Biochemist: The target is a TonB family protein from Mucilaginibacter pallidiroseus. Its site offers a strand edge with backbone groups to satisfy, flanked by greasy side chains and lysines. How does a minibinder cover that mixture without stranding polar atoms away from water?

The target sequence is: MACLCGNIRIYNSMRNRICLAVFILLSFGLKAQHQIKQKPKVYFDDTEIYPKFPGGIGAFNQYIEQNLGWPEGKKSPGKVIVSFVIEKNGSVSHARIVKPFSAEYDVAVLKVIKNSPKWIPGFIVKSGSKMPIRKQFSVPIVFSN

The starting binder is: SIHVFLFPGDPGEFDLGQYSEKELEELLEFLKKNRPEFYEKARKAFEEYKKNPEKYEEFERKFKEIMRKFWEEYILNDQ

Structural biologist: The binder's first strand pairs with target Q136 to S144, while a loop and helices cover the flanks. Every structure and effect on binding here is a model's plausible guess, not a measurement.

Biochemist: What do L6F and G17A do? Binder L6 rests on target W119 and F137, and G17 grazes target I10.

Structural biologist: The mutant is predicted to bind worse. F6 keeps both partners and adds target I57, A17 has no lasting contact, and the pose shifts. The larger ring may be awkward to accommodate.

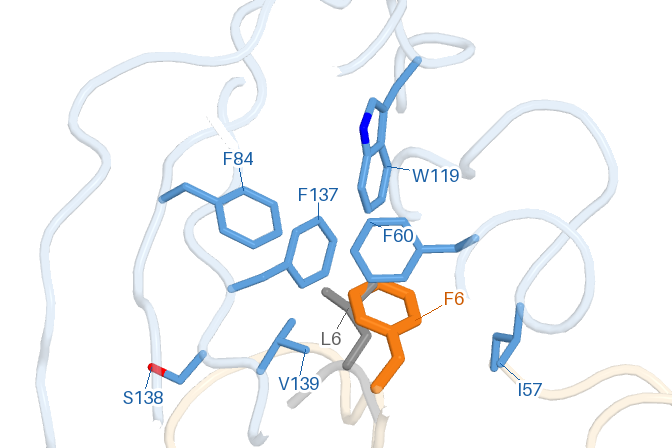
L6F near target I57, W119 and F137, with the old side chain gray, the new one orange and target residues blue. Each close-up shows one of several predicted models, with close polar atoms joined by dashes; only those that persist from model to model count as bonds in the text.

Biochemist: And G17I with F5M, where binder F5 lies against target I57?

Structural biologist: Binding is less likely, by the model. M5 still meets target I57 and I17 finds no partner, but the pose moves and binder F30 leaves target P140. Glycine may permit a loop shape that larger residues resist.

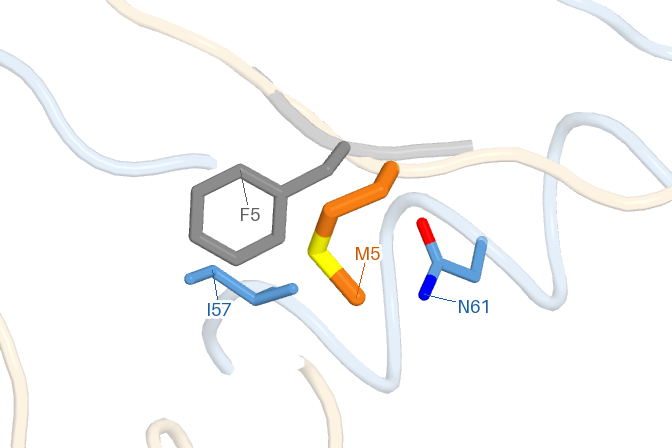
F5M beside target I57 and N61.

Biochemist: Take E13W and E57L. Binder E13 hydrogen-bonds through its backbone to target Y50; binder E57 has no regular partner.

Structural biologist: Predicted binding is worse. The pose shifts, that bond goes, and neither new residue settles on the target. They may simply add exposed hydrophobic surface.

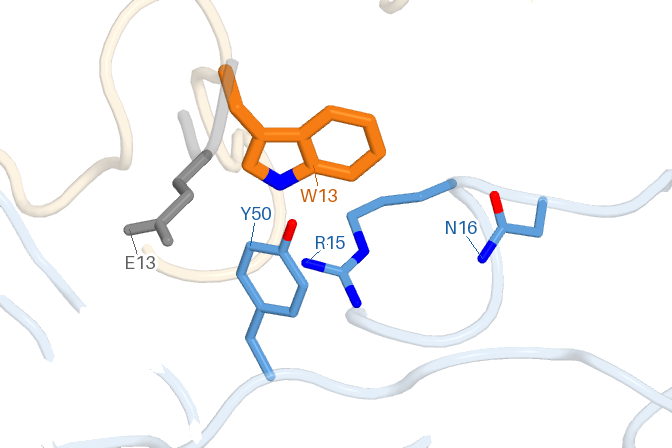
E13W near target R15, N16 and Y50, with the old binder laid onto the new pose.

Biochemist: What about P8A and I75F? Binder P8 skims target Q136 to S138, and I75 sits on target I81 and P140.

Structural biologist: This mutant is far more likely to bind, by the model, and becomes the parent. In a shifted pose, A8 meets target Y50 and F137. F75 covers target K79, P140 and V142, its backbone bonding to K99, and binder F5 now pairs with target P140. Removing proline may relax the strand while the ring fills out the patch; their shares cannot be separated.

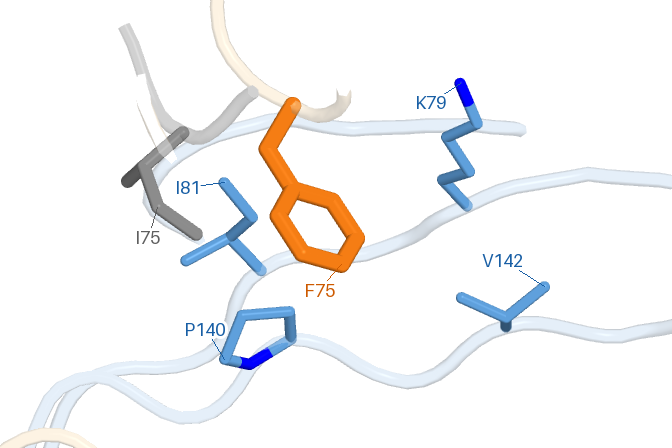
I75F among target K79, I81, P140 and V142.

Biochemist: Then D10N and E23D? Binder D10 brushes target Q136. E23 touches target I57 and G58, hydrogen-bonding to the latter's backbone.

Structural biologist: The pair is predicted to bind better, so both changes enter the parent. N10 has no stable contact and D23 keeps only target I57, which leaves the gain unexplained.

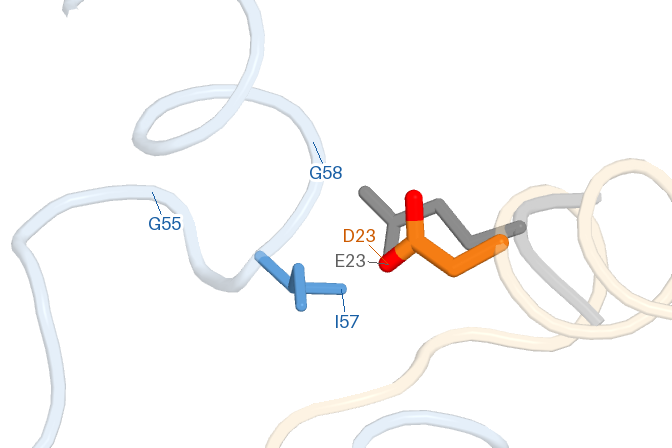
E23D beside target G55, I57 and G58.

Biochemist: How do I2Y and Q18S fare? Binder I2 contacts target I64, E65 and F143, with a backbone bond to N61. Q18 touches target K52 and I57 and bonds to the backbone at P51, F53 and I57.

Structural biologist: They make binding less likely, by the model. Y2 reaches target L68 and W70 but gives up I64 and N61. S18 retains only the backbone bond to target I57, probably being too short for the rest.

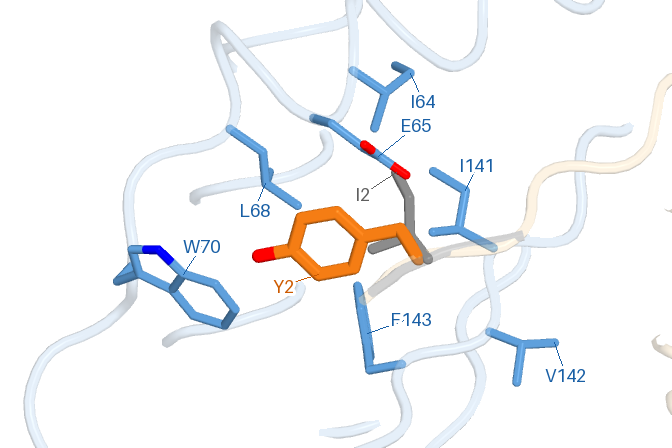
I2Y among target I64, L68, W70 and F143.

Biochemist: Consider V4T and Y19F. Binder V4 nestles among target I57, F60, N61, I64 and I141, and Y19 leans on I57.

Structural biologist: Predicted binding is much worse. F19 keeps its contact. T4 hydrogen-bonds to target N61 but loses I57, F60 and I64. Although threonine resembles valine in shape, its hydroxyl likely suits this oily pocket poorly.

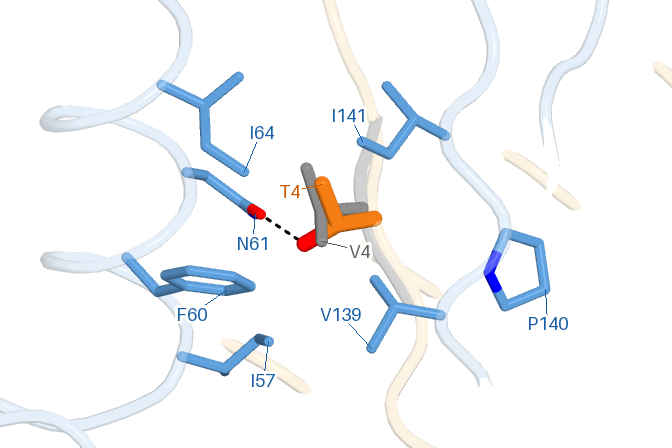
V4T among target F60, N61, I64 and I141.

Biochemist: And D23F with L76N? Binder D23 touches target I57, while L76 hardly reaches target K99.

Structural biologist: This one is predicted to bind worse. F23 adds target G58 and N76 stays marginal, but binder I2 and V4 lose their backbone bonds to target N61. That loss may outweigh the added packing.

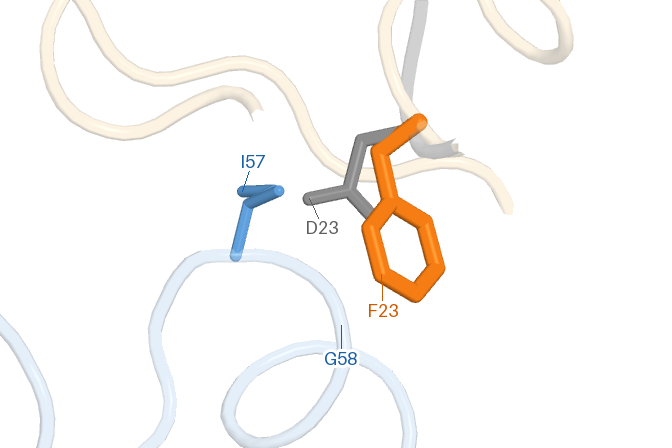
D23F beside target I57 and G58.

Biochemist: What of H3Y and Y19R? Binder H3 pairs backbones with target V142, and Y19 still rests on target I57.

Structural biologist: By the model, the mutant is less likely to bind. Both contacts survive and R19 adds a backbone bond to target I36, but binder Q18 loses its bond to target I57. No clear cause stands out.

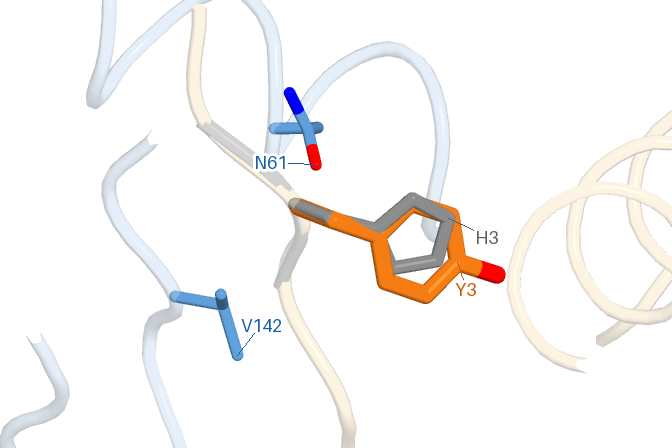
H3Y near target N61 and V142.

Biochemist: Suppose V4A comes with Q18Y, changing the binder's pocket valine and the glutamine that bonds to the target's loop.

Structural biologist: Binding is predicted to be far worse. A4 packs only against target F60, keeping its backbone bond to N61. Y18 lies along target K52, G56 and I57 and bonds to F53, but loses the P51 and I57 bonds. Together with threonine, alanine suggests that the pocket needs filling with nonpolar bulk.

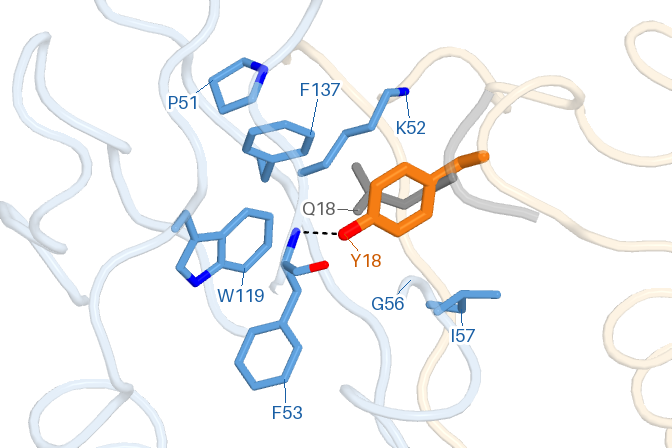
Q18Y near target P51, K52, F53, G56 and I57.

Biochemist: How about F5D and F75Y? Binder F5 pairs with and rests on target P140; F75 covers target K79, P140 and V142.

Structural biologist: The mutant is much less likely to bind, by the model. It yields no trustworthy pose, so there are no contacts to read. Aspartate is a poor strand former, and both changes bring polar groups to a greasy patch, so either could be responsible.

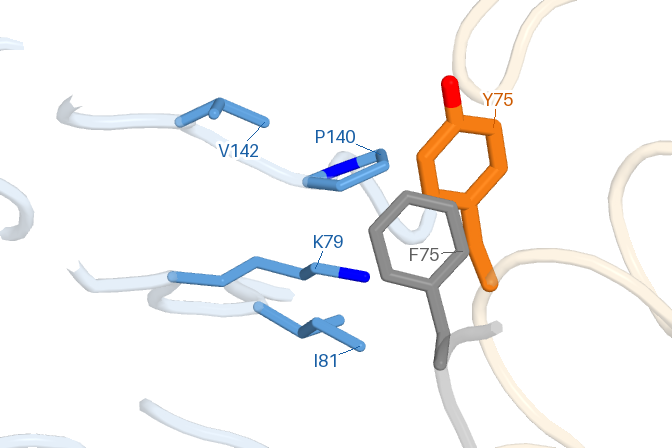
F75Y with target K79, I81, P140 and V142.

Biochemist: And S20K with L24I? Neither binder residue holds a steady contact with the target.

Structural biologist: Predicted binding is about the same, and the parent stays. K20 just grazes target G55 and I24 remains unengaged, so both seem peripheral.

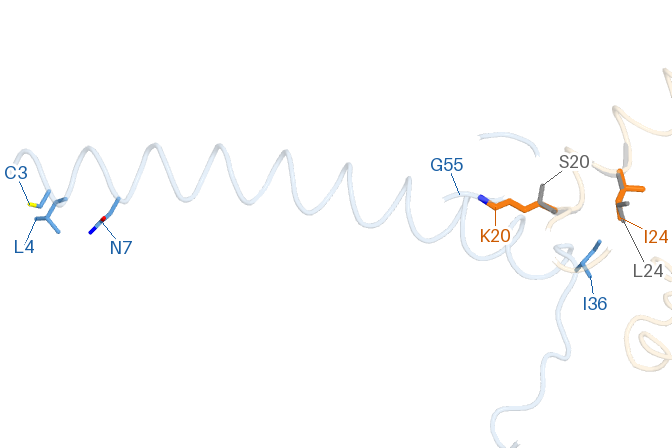
S20K and L24I with target N7, I36 and G55.

Biochemist: What happens with G17L and F75W? Binder G17 now has no partner, while F75 has its patch and the backbone bond to target K99.

Structural biologist: They are predicted to bind much worse. L17 touches target K39, but W75 trades all the phenylalanine's contacts for target I81. The indole may be too big to lie the same way, though every mutant replacing binder G17 has also fallen behind.

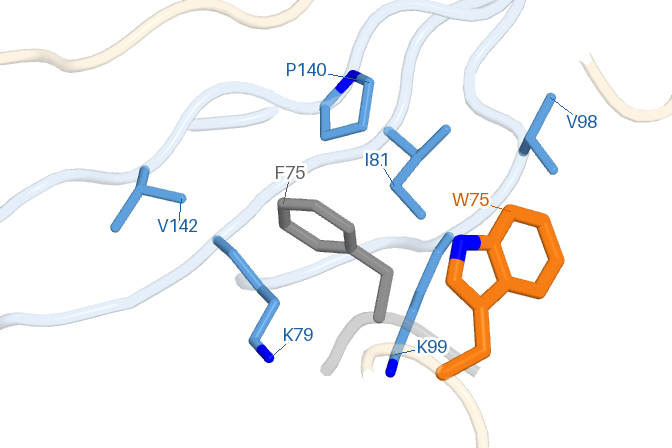
F75W near target K79, I81, K99, P140 and V142.

Biochemist: Take D23E and F59V. Binder D23 sits against target I57; F59 has no persistent target contact.

Structural biologist: The model makes binding far less likely. E23 regains the bond to target G58, V59 stays off the target, and binder Q18 loses its bond to target I57. Shrinking F59 might weaken the binder's own packing, but the interface alone does not explain such a drop.

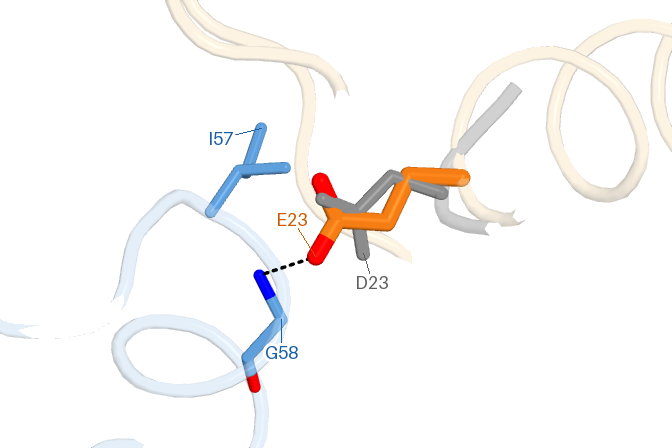
D23E beside target I57 and G58.

Biochemist: Then F30M and L76E? Binder F30 meets target V142, and L76 lies at the fringe of target K99.

Structural biologist: Again, predicted binding is much worse. M30 keeps its contact, and E76 forms no salt bridge with that lysine. Binder E13 and Q18 lose bonds to target Y50 and I57, respectively. Perhaps the replaced hydrophobic residues help brace the binder.

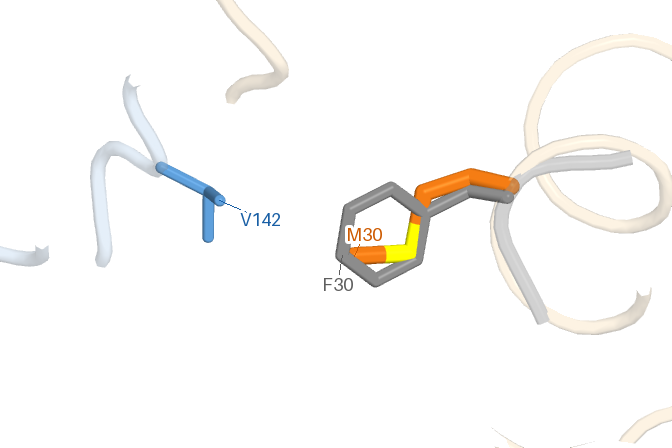
F30M beside target V142.

Biochemist: What about F7L and A8P? Binder F7 pairs with target S138 and covers P140; A8 touches target Y50 and F137.

Structural biologist: This mutant is far less likely to bind, by the model. The strand slips: L7 pairs with target P140 instead, P8 scarcely meets the target, and binder V4 leaves target I141. Proline lacks a backbone NH and may disturb the pairing, though losing the neighboring ring could matter too.

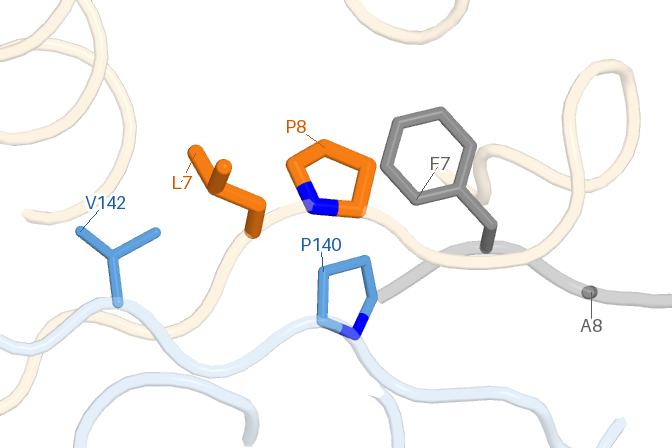
F7L and A8P near target P140 and V142, with the old binder laid onto the new pose.

Biochemist: And F5L with A8N, where binder F5 rests on target P140 and A8 on target Y50 and F137?

Structural biologist: Far worse binding is predicted. Those contacts persist and N8 adds target K135, but binder E13 loses its bond to target Y50, and binder R35 approaches the like-charged target K79. That repulsion, or an amide crowded between rings, might contribute.

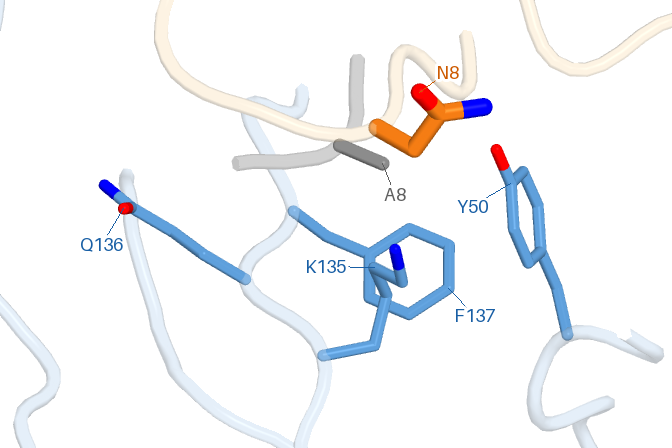
A8N among target Y50, K135, Q136 and F137.

Biochemist: How do D15V and W71F fare? Binder D15 lies against target Y50, and W71 against target I81, S138 and P140.

Structural biologist: The mutant is predicted to bind better and becomes the parent. V15 touches both target Y50 and F137, plausibly suiting those rings better than a carboxylate does. F71 keeps target I81 and P140. Binder Q18 loses some bonding, while binder D78 gains a salt bridge to target K79, but that bridge also appears in much poorer mutants.

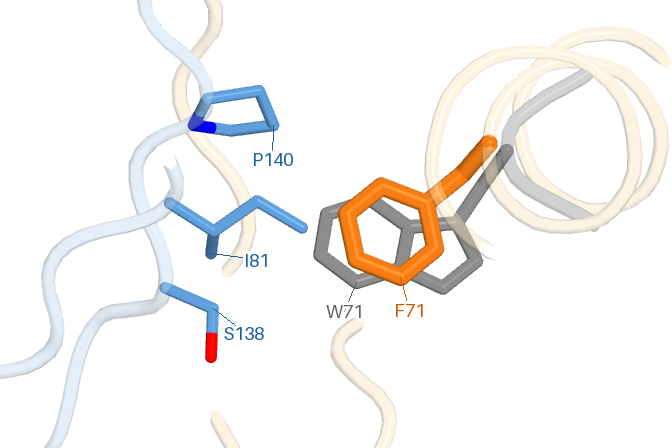
W71F beside target I81, S138 and P140.

Biochemist: Which design comes out best overall?

Structural biologist: That one, carrying P8A, D10N, D15V, E23D, W71F and I75F. Its interface is modelled with confidence, and it is predicted to bind far better than the start.

Its sequence is: SIHVFLFAGNPGEFVLGQYSEKDLEELLEFLKKNRPEFYEKARKAFEEYKKNPEKYEEFERKFKEIMRKFFEEYFLNDQ

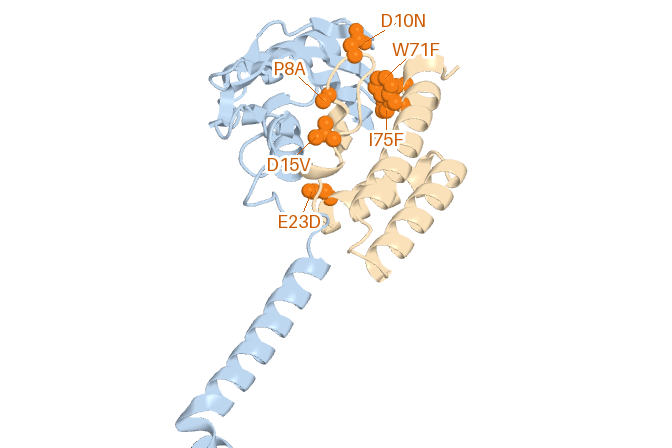
The whole final complex, with the target pale blue, the binder pale orange and side chains that differ from the start as orange spheres.

Biochemist: So what does this target want from a binder?

Structural biologist: Changes came in pairs, so individual preferences are inferences. The predictions favor a strand paired in register along target Q136 to S144. On it, binder I2 and V4 supply branched, nonpolar side chains for the surface around target F60, I64, I141 and F143, while binder F5 and F7 cover target P140.

They also favor compact hydrophobic residues at binder positions 8 and 15 against target Y50 and F137, and phenylalanines at binder 30, 71 and 75 over target I81, P140 and V142. In the binder's loop, glycine at 17 and a hydrogen-bonding glutamine at 18 seem worth keeping.

They disfavor, in the binder, proline at 8, a smaller or polar residue at 4, aspartate at 5, tyrosine or tryptophan at 75, and added hydrophobic bulk with nothing to rest against.